The target is a polymerase beta nucleotidyltransferase domain-containing protein from Chloroflexota, possibly just one domain of it. Its site is mostly helical, with nonpolar side chains lying among charged ones. The binder was a 68-residue minibinder with four helices. Computation supplied every structure here and every verdict on whether binding rose, fell or held; nothing was measured.

Target sequence: MSSRLFAASEVVIADVKRELADYLSGRPEIVFAILYGSAAEGRPFHDVDVAVYVDESQWVGQDRYAYIFMLADALAQCIPYPVDVRLIKDAPLPFRYNISRGQPIFARDPAALADFLSRTSLSSIEDDMRAVLDCLQLG

Starting binder: SEELVKEFLKELKERLPEIFASEAYQSVKENGGNPFAVFLEMAKERGMTEDQFDEMMNRVAREKAASQ

Structure prediction before any mutation:
């Protein structure tokens, strides 16, 4: 983990979003991407956190960890900051909520982005939590 | 520790309405925070790590999918 803390300004974050969007728009498997974490909140950051929603049918036979490392490395070449990548489909409920409060970088399918944001609304999550815990067999 | 997770999930199931109505939970929501922070703090008080909490929540989501 980098110990260096980078300053976040509106100009820095706008540049980051633009550079990442330029790269991500060229990858057809990426449906949408969201900048989250400290950088997205305009606070000092150690790395740039990027969540991606991937159409996995387009990468059949791919190691998902190898894909994540490749993508993080590629994005880190686009901007002068370390990049951490998360697949949205692998994120647990609390983490998806944090991602949903970030800043969209790119959306190939705006309807898919809107559906994600709708499904991660607070009321949807609370209802899902009630339903799952009522049905959960503990044991 | 699997038993720790089981006991915590049982507690959540029984107390969820109380937690959702609580001042702590409502204050986090009103301030734009992550409302799951209340559940994470409860888990930490019972000796769970954040990684264990995240894995637990992922398992809860999988059980919902299996019950549909």
């Amino acid at each position: 983990m980098s110990s260096r803390l980078f300053a976040a300004s509106e100009v820095v974050i706008a540049d980051v979003k633009r550079e990442l969007a330029d790269y991500l728009s060229g990858r057809p498997e990426i449906v949408f991407a969201i900048l989250y974490g400290s950088a997205a909140e305009g606070r000092p950051f150690h790395d740039v956190d990027v969540a991606v929603y991937v159409d996995e049918s387009q990468w059949v036979g791919q190691d998902r960890y190898a894909y994540i490392f490749m993508l993080a490395d590629a994005l880190a070449q686009c901007i002068p900051y370390p990049v951490d990548v998360r697949l949205i489909k692998d994120a647990p409920l609390p983490f998806r909520y944090n991602i949903s409060r970030g800043q969209p970088i790119f959306a190939r399918d705006p309807a898919a982005l809107a559906d994600f944001l709708s499904r991660t609304s607070l009321s949807s999550i609370e209802d899902d939590m009630r339903a799952v815990l009522d049905c959960l067999q503990l044991g | 520790s699997e038993e720790l997770v089981k006991e915590f999930l049982k507690e959540l199931k029984e107390r969820l309405p109380e937690i959702f109505a609580s001042e702590a939970y409502q204050s986090v929501k009103e301030n734009g925070g992550n409302p799951f922070a209340v559940f994470l703090e409860m888990a930490k008080e019972r000796g769970m790590t954040e990684d264990q909490f995240d894995e637990m929540m992922n398992r809860v989501a999988r059980e919902k999918a299996a019950s549909q």

Below, residues numbered up to 68 are the binder's, and those from 91 upward are the target's. At the start, the binder's helix 1 lay against Met129, Arg130 and Leu133, and helix 2 met Glu126. The next loop and helix 3 covered Pro94 and Tyr97, while helix 4 reached from Pro92 to Leu136. A script chose the replacements in pairs, applying each pair to the running best.

Trial 1 made Y25H and S67M, and came out behind in the prediction. Tyr25, in helix 2, had hydrogen-bonded to the target's Glu126, whereas Ser67 only grazed Cys135. The shorter histidine may have fallen short of the glutamate, but the variant could not be placed reliably, so its contacts were unknown.

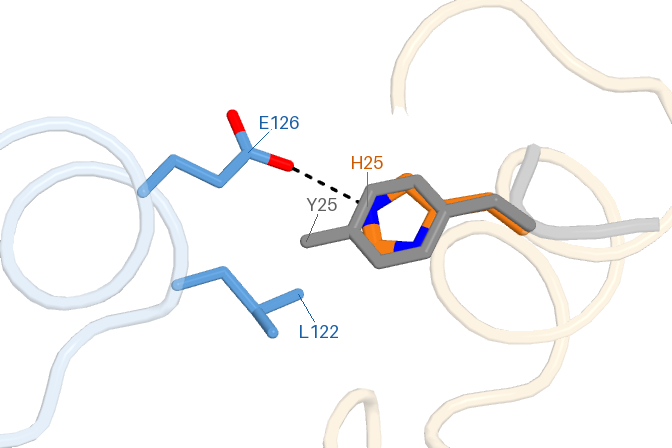
Y25H near Leu122 and Glu126, with the old side chain gray, the new one orange and the target's residues blue, as in all close-ups. Each close-up shows one of several predicted models, with close polar atoms joined by dashes; only those that persist from model to model count as bonds in the text.

Trial 2 made K13E and G32S, and was about level by the score. Lys13, in helix 1, had rested against the target's Leu133, and the backbone of loop residue Gly32 had hydrogen-bonded to Arg101. With no dependable model of the variant, the tie said little about either position. The starting design remained the running best.

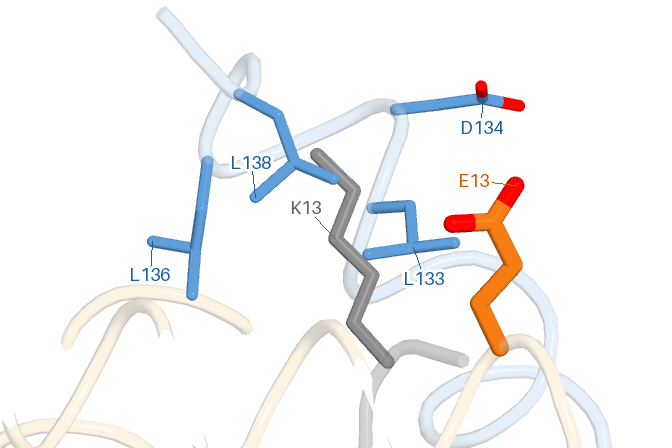
K13E near the target's Leu133, Asp134, Leu136 and Leu138.

Trial 3 made L12S and F20V in helix 1, and was expected to reduce affinity. Leu12 had brushed the target's Met129 and Leu133, while Phe20 lay against Glu126 and Arg130. Both replacements removed nonpolar surface, a plausible cost, although the new arrangement was uncertain.

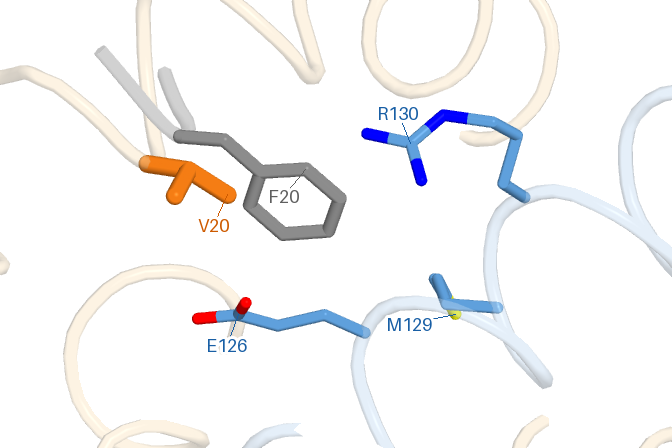
F20V near the target's Glu126, Met129 and Arg130.

Trial 4 made L9T and F36Y, and was predicted to stabilize the complex. In helix 3, Tyr36 kept the phenylalanine's contacts with the target's Leu93, Pro94 and Ile125 and added Tyr97. In helix 1, Thr9 settled against Val132, where the leucine had only skimmed nearby leucines. The binder also shifted: Leu12 and Phe39 engaged Met129, while Leu16 left Leu133 and Met57 left Pro94. The gain may therefore have reflected a better overall seating. This became the running best.

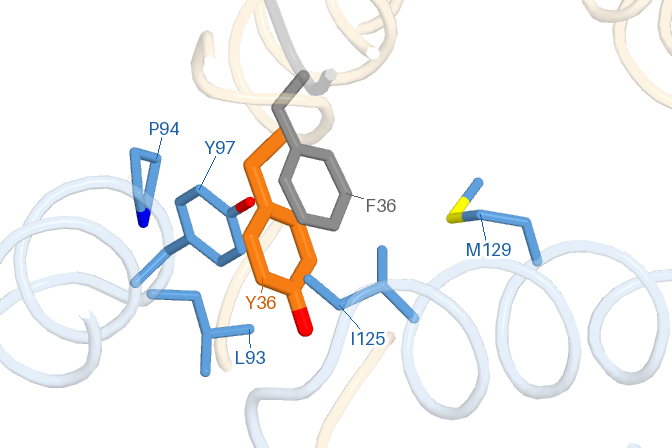
F36Y among the target's Leu93, Pro94, Tyr97, Ile125 and Met129.

Trial 5 made D54N and N58E in helix 4, and came out ahead in the prediction. Asn54 stayed against the target's Pro92 but lost the aspartate's contacts with Leu93, including a backbone hydrogen bond. Glu58 lay against Leu93 and formed a salt bridge with Arg96, both of which Asn58 had hardly reached. In effect, a negative charge moved one turn along the helix to meet an arginine, which may have outweighed the losses. Both replacements joined the running best.

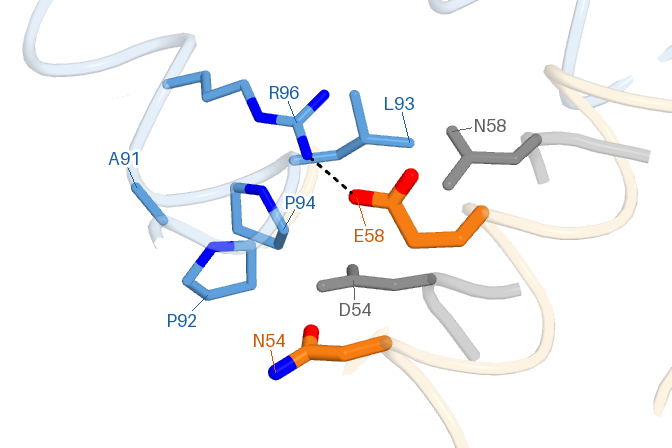
D54N and N58E near the target's Pro92, Leu93 and Arg96.

Trial 6 made Y36E and A65V, and was far inferior by the score. Tyr36 had occupied the largely nonpolar patch around the target's Pro94 and Ile125, whereas Ala65, in helix 4, had little contact with Arg119. Burying a carboxylate in such a patch costs it its water and offers little in return. That was a likely explanation, though no trustworthy placement emerged.

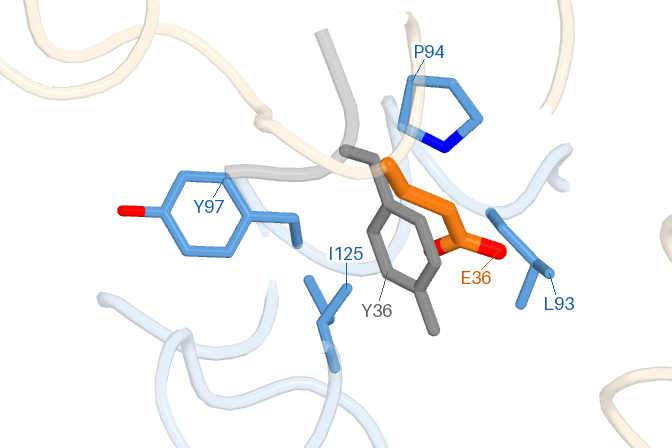
Y36E among the target's Leu93, Pro94, Tyr97 and Ile125.

Trial 7 made Y36P and F39L in helix 3, and was expected to reduce affinity greatly. Pro36 still met the target's Pro94, Tyr97 and Ile125 but lost Leu93, and neighbouring Pro35 lost Ile125. Leu39 kept the phenylalanine's contact with Met129. Two smaller side chains probably filled the interface less well, and consecutive prolines may have strained the start of the helix.

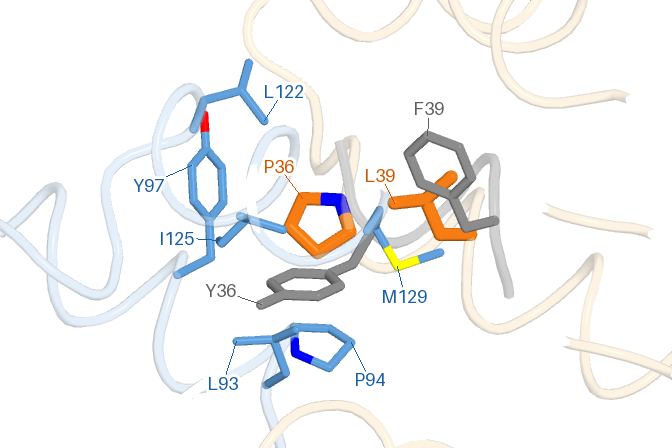
Y36P and F39L near the target's Leu93, Pro94, Tyr97, Ile125 and Met129.

Trial 8 made L12F and N34Y, and fell far behind in the prediction. Leu12 had touched the target's Val132. Asn34, in the loop, had lain against Tyr97 while hydrogen-bonding to Asn98 and the backbone of Pro94. A small amide can donate and accept hydrogen bonds at close range, an arrangement tyrosine would struggle to copy. The variant's position was unresolved, and crowding by Phe12 was also possible.

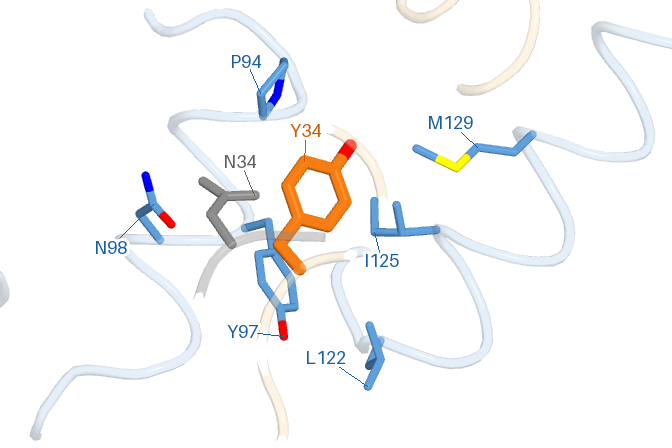
N34Y near the target's Pro94, Tyr97 and Asn98.

Trial 9 made V28L and K64Y, and was predicted to destabilize the complex severely. Val28, in helix 2, had no lasting contact with the target, but Lys64, in helix 4, had formed a salt bridge with Asp128. Tyrosine could not supply that positive charge. Without a reliable model, a disturbance of the binder's own fold by Leu28 could not be excluded.

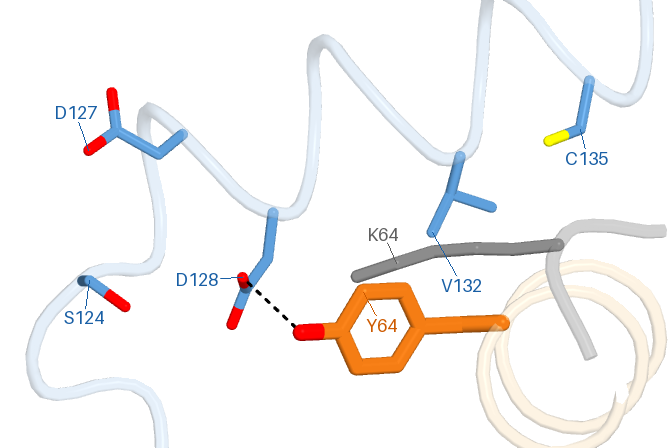
K64Y near the target's Asp127, Asp128 and Val132.

Trial 10 made L16W and V60F, and was greatly inferior by the score. Trp16, in helix 1, kept the leucine's contacts with the target's Met129 and Arg130. Val60, in helix 4, had nestled among Asp128, Val132, Cys135 and Leu136, but Phe60 retained only Val132. Thr9 and Leu12 also lost Val132, suggesting that the added bulk propped the helices away from the target.

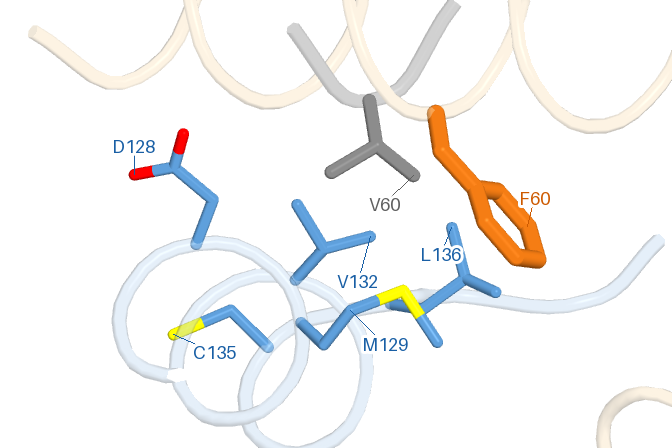
V60F near the target's Asp128, Val132, Cys135 and Leu136.

Trial 11 made P35R and F39L, and a large drop in affinity was expected. Pro35 had fitted against the target's Tyr97, Leu122 and Ile125, with Phe39 against Met129. Proline suits a helix's first turn and offers a compact nonpolar ring, so a long, charged arginine was probably a poor match. The complex was too uncertain to confirm this, and F39L might have shared the cost.

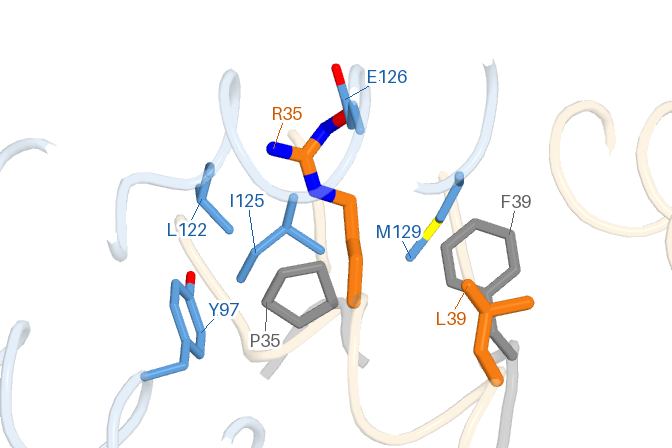
P35R and F39L near the target's Tyr97, Leu122, Ile125 and Met129.

Trial 12 made L12I and Y36L, and came out behind in the prediction. Ile12 kept the target's Val132 and added Met129. Leu36 held Leu93, Pro94 and Ile125 but lost Tyr97, and Pro35 again lost Ile125. The setback was milder than with glutamate or proline at 36, consistent with leucine partly standing in for the ring, although the accompanying replacements differed.

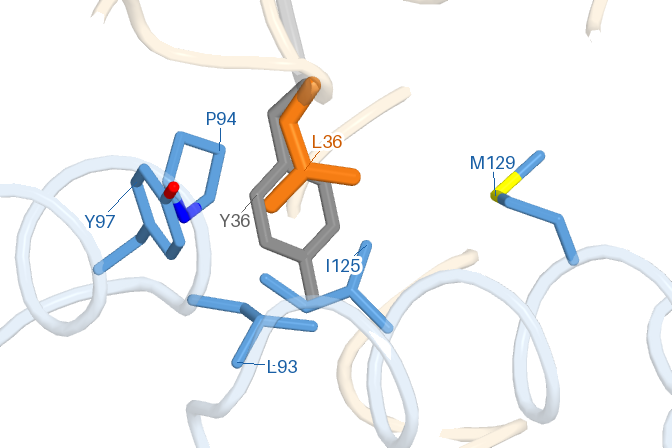
Y36L among the target's Leu93, Pro94, Tyr97 and Ile125.

Trial 13 made Y25F and F39M, and the complex was predicted to be much less stable. Phenylalanine lacked the hydroxyl through which Tyr25 had bonded to the target's Glu126. Methionine put a flexible chain where the ring of Phe39 had met Met129. Either could have mattered, and no convincing structure was available to separate them.

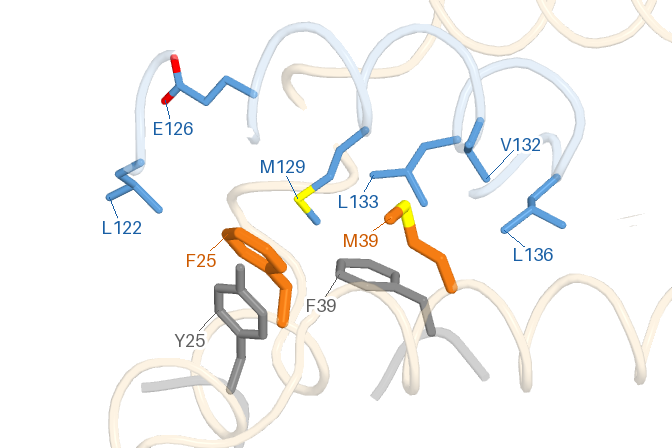
Y25F and F39M near the target's Glu126 and Met129.

Trial 14 made F20Y and Y36F, and proved far inferior by the score. Tyr20 gained a hydrogen bond to the backbone of the target's Glu126 but lost Arg130. Phe36 touched the same residues as the tyrosine had. Elsewhere, Thr9 and Leu12 left Val132 and Pro35 left Ile125, while other contacts formed. These exchanges did not readily explain so large a loss.

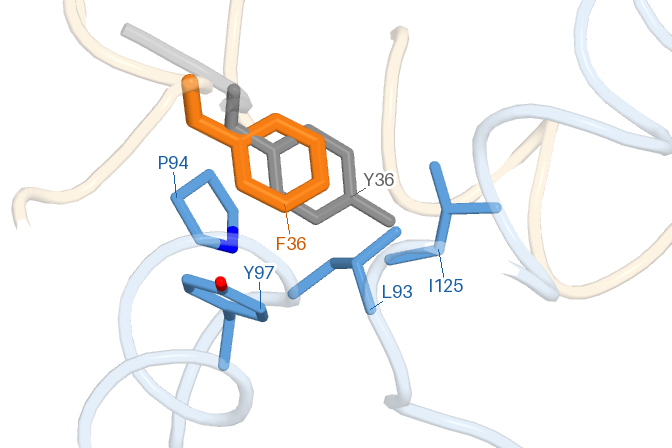
Y36F among the target's Leu93, Pro94, Tyr97 and Ile125.

Trial 15 made K6L and Y25H, and was expected to reduce affinity sharply. Lys6, in helix 1, had leaned on the target's Leu138, which Leu6 scarcely reached. His25 made no steady contact with the target, giving up the bond to Glu126. Together with trials 1 and 13, this suggested that position 25 needed both tyrosine's reach and its hydroxyl.

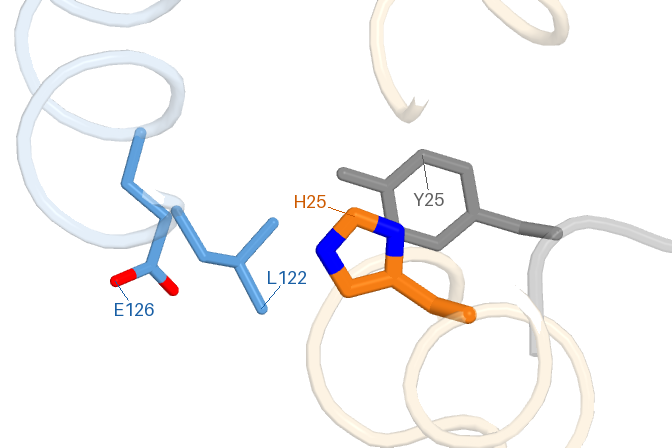
Y25H near the target's Leu122 and Glu126.

Trial 16 made N34D and Y36F, and landed far behind in the prediction. Aspartate resembles asparagine in shape but cannot donate the side-chain hydrogen bond that the backbone carbonyl of the target's Pro94 would accept. Position 36 also lost its hydroxyl beside Tyr97. The binder's placement was doubtful, and Y36F had already appeared in a large loss, so Asp34 could not be singled out.

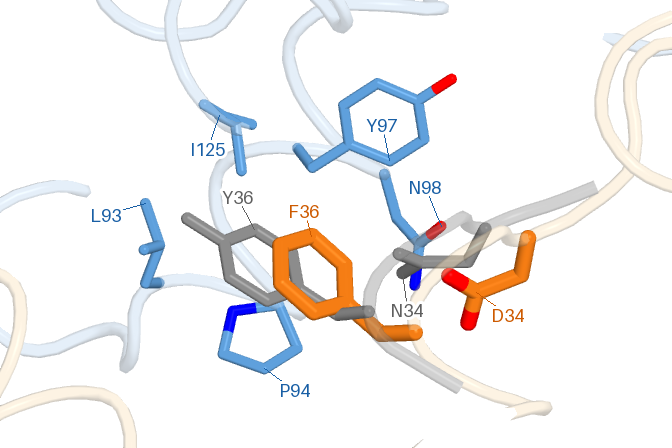
N34D and Y36F near the target's Pro94, Tyr97 and Asn98.

Trial 17 made K13F and R15K in helix 1, and was expected to enhance affinity. Lys13 had touched only the target's Leu133, whereas Phe13 spread across Met129, Val132 and Leu133. Thr9 moved from Val132 and Leu133 to Leu138, and Leu12 left Val132. Neither residue at 15 held a steady target contact, so the ring's cover of a nonpolar patch was the likelier source of the gain, though it was not tested alone. Both replacements were kept.

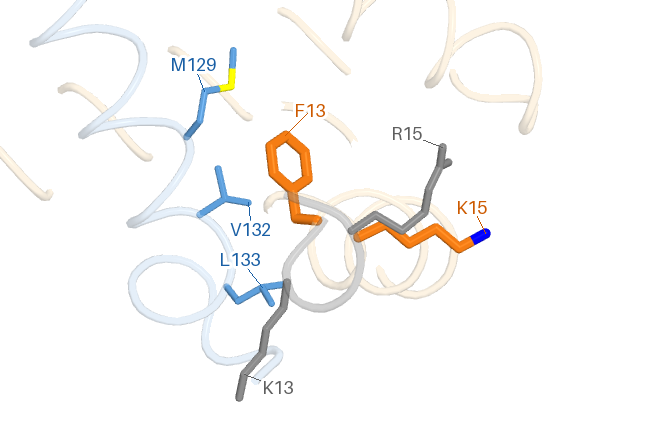
K13F and R15K, with the target's Met129, Val132 and Leu133.

That design was the best overall, carrying L9T, K13F, R15K, F36Y, D54N and N58E. It came out far ahead of the start in the prediction, with a confidently modelled interface.

Final binder: SEELVKEFTKELFEKLPEIFASEAYQSVKENGGNPYAVFLEMAKERGMTEDQFNEMMERVAREKAASQ

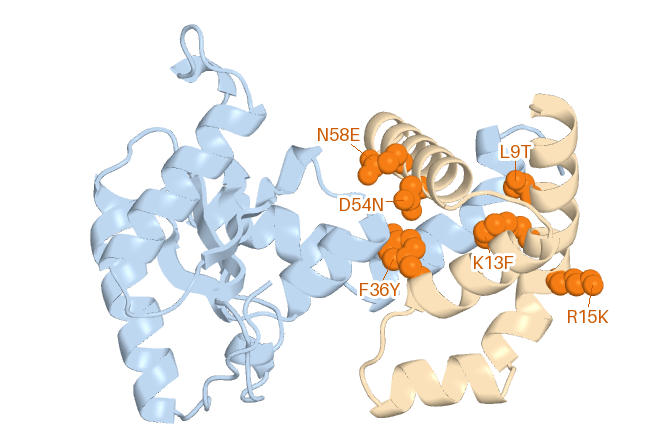
The final complex, with the target pale blue, the binder pale orange and the side chains that differ from the start as orange spheres.

For this target, the predictions favored nonpolar cover of two patches, bearing in mind that replacements were only ever tested in pairs. One patch, formed by the target's Leu93, Pro94, Tyr97 and Ile125, suited tyrosine at binder position 36 beside proline at 35. The other, around Met129, Val132 and Leu133, suited phenylalanine at 13, flanked by Leu16, Phe20 and Phe39, with a compact valine at 60 toward Cys135 and Leu136.

Around these patches, the favored designs supplied specific polar partners: the binder's Asn34 for the target's Pro94 backbone and Asn98, Tyr25 and Lys29 for Glu126, Glu58 for Arg96, and Lys64 for Asp128. The predictions argued against charge at 35 or 36, smaller side chains at 36 or 39, added bulk at 16 and 60 together, and replacements that gave up the hydrogen bonds at 25 and 34 or the salt bridge at 64.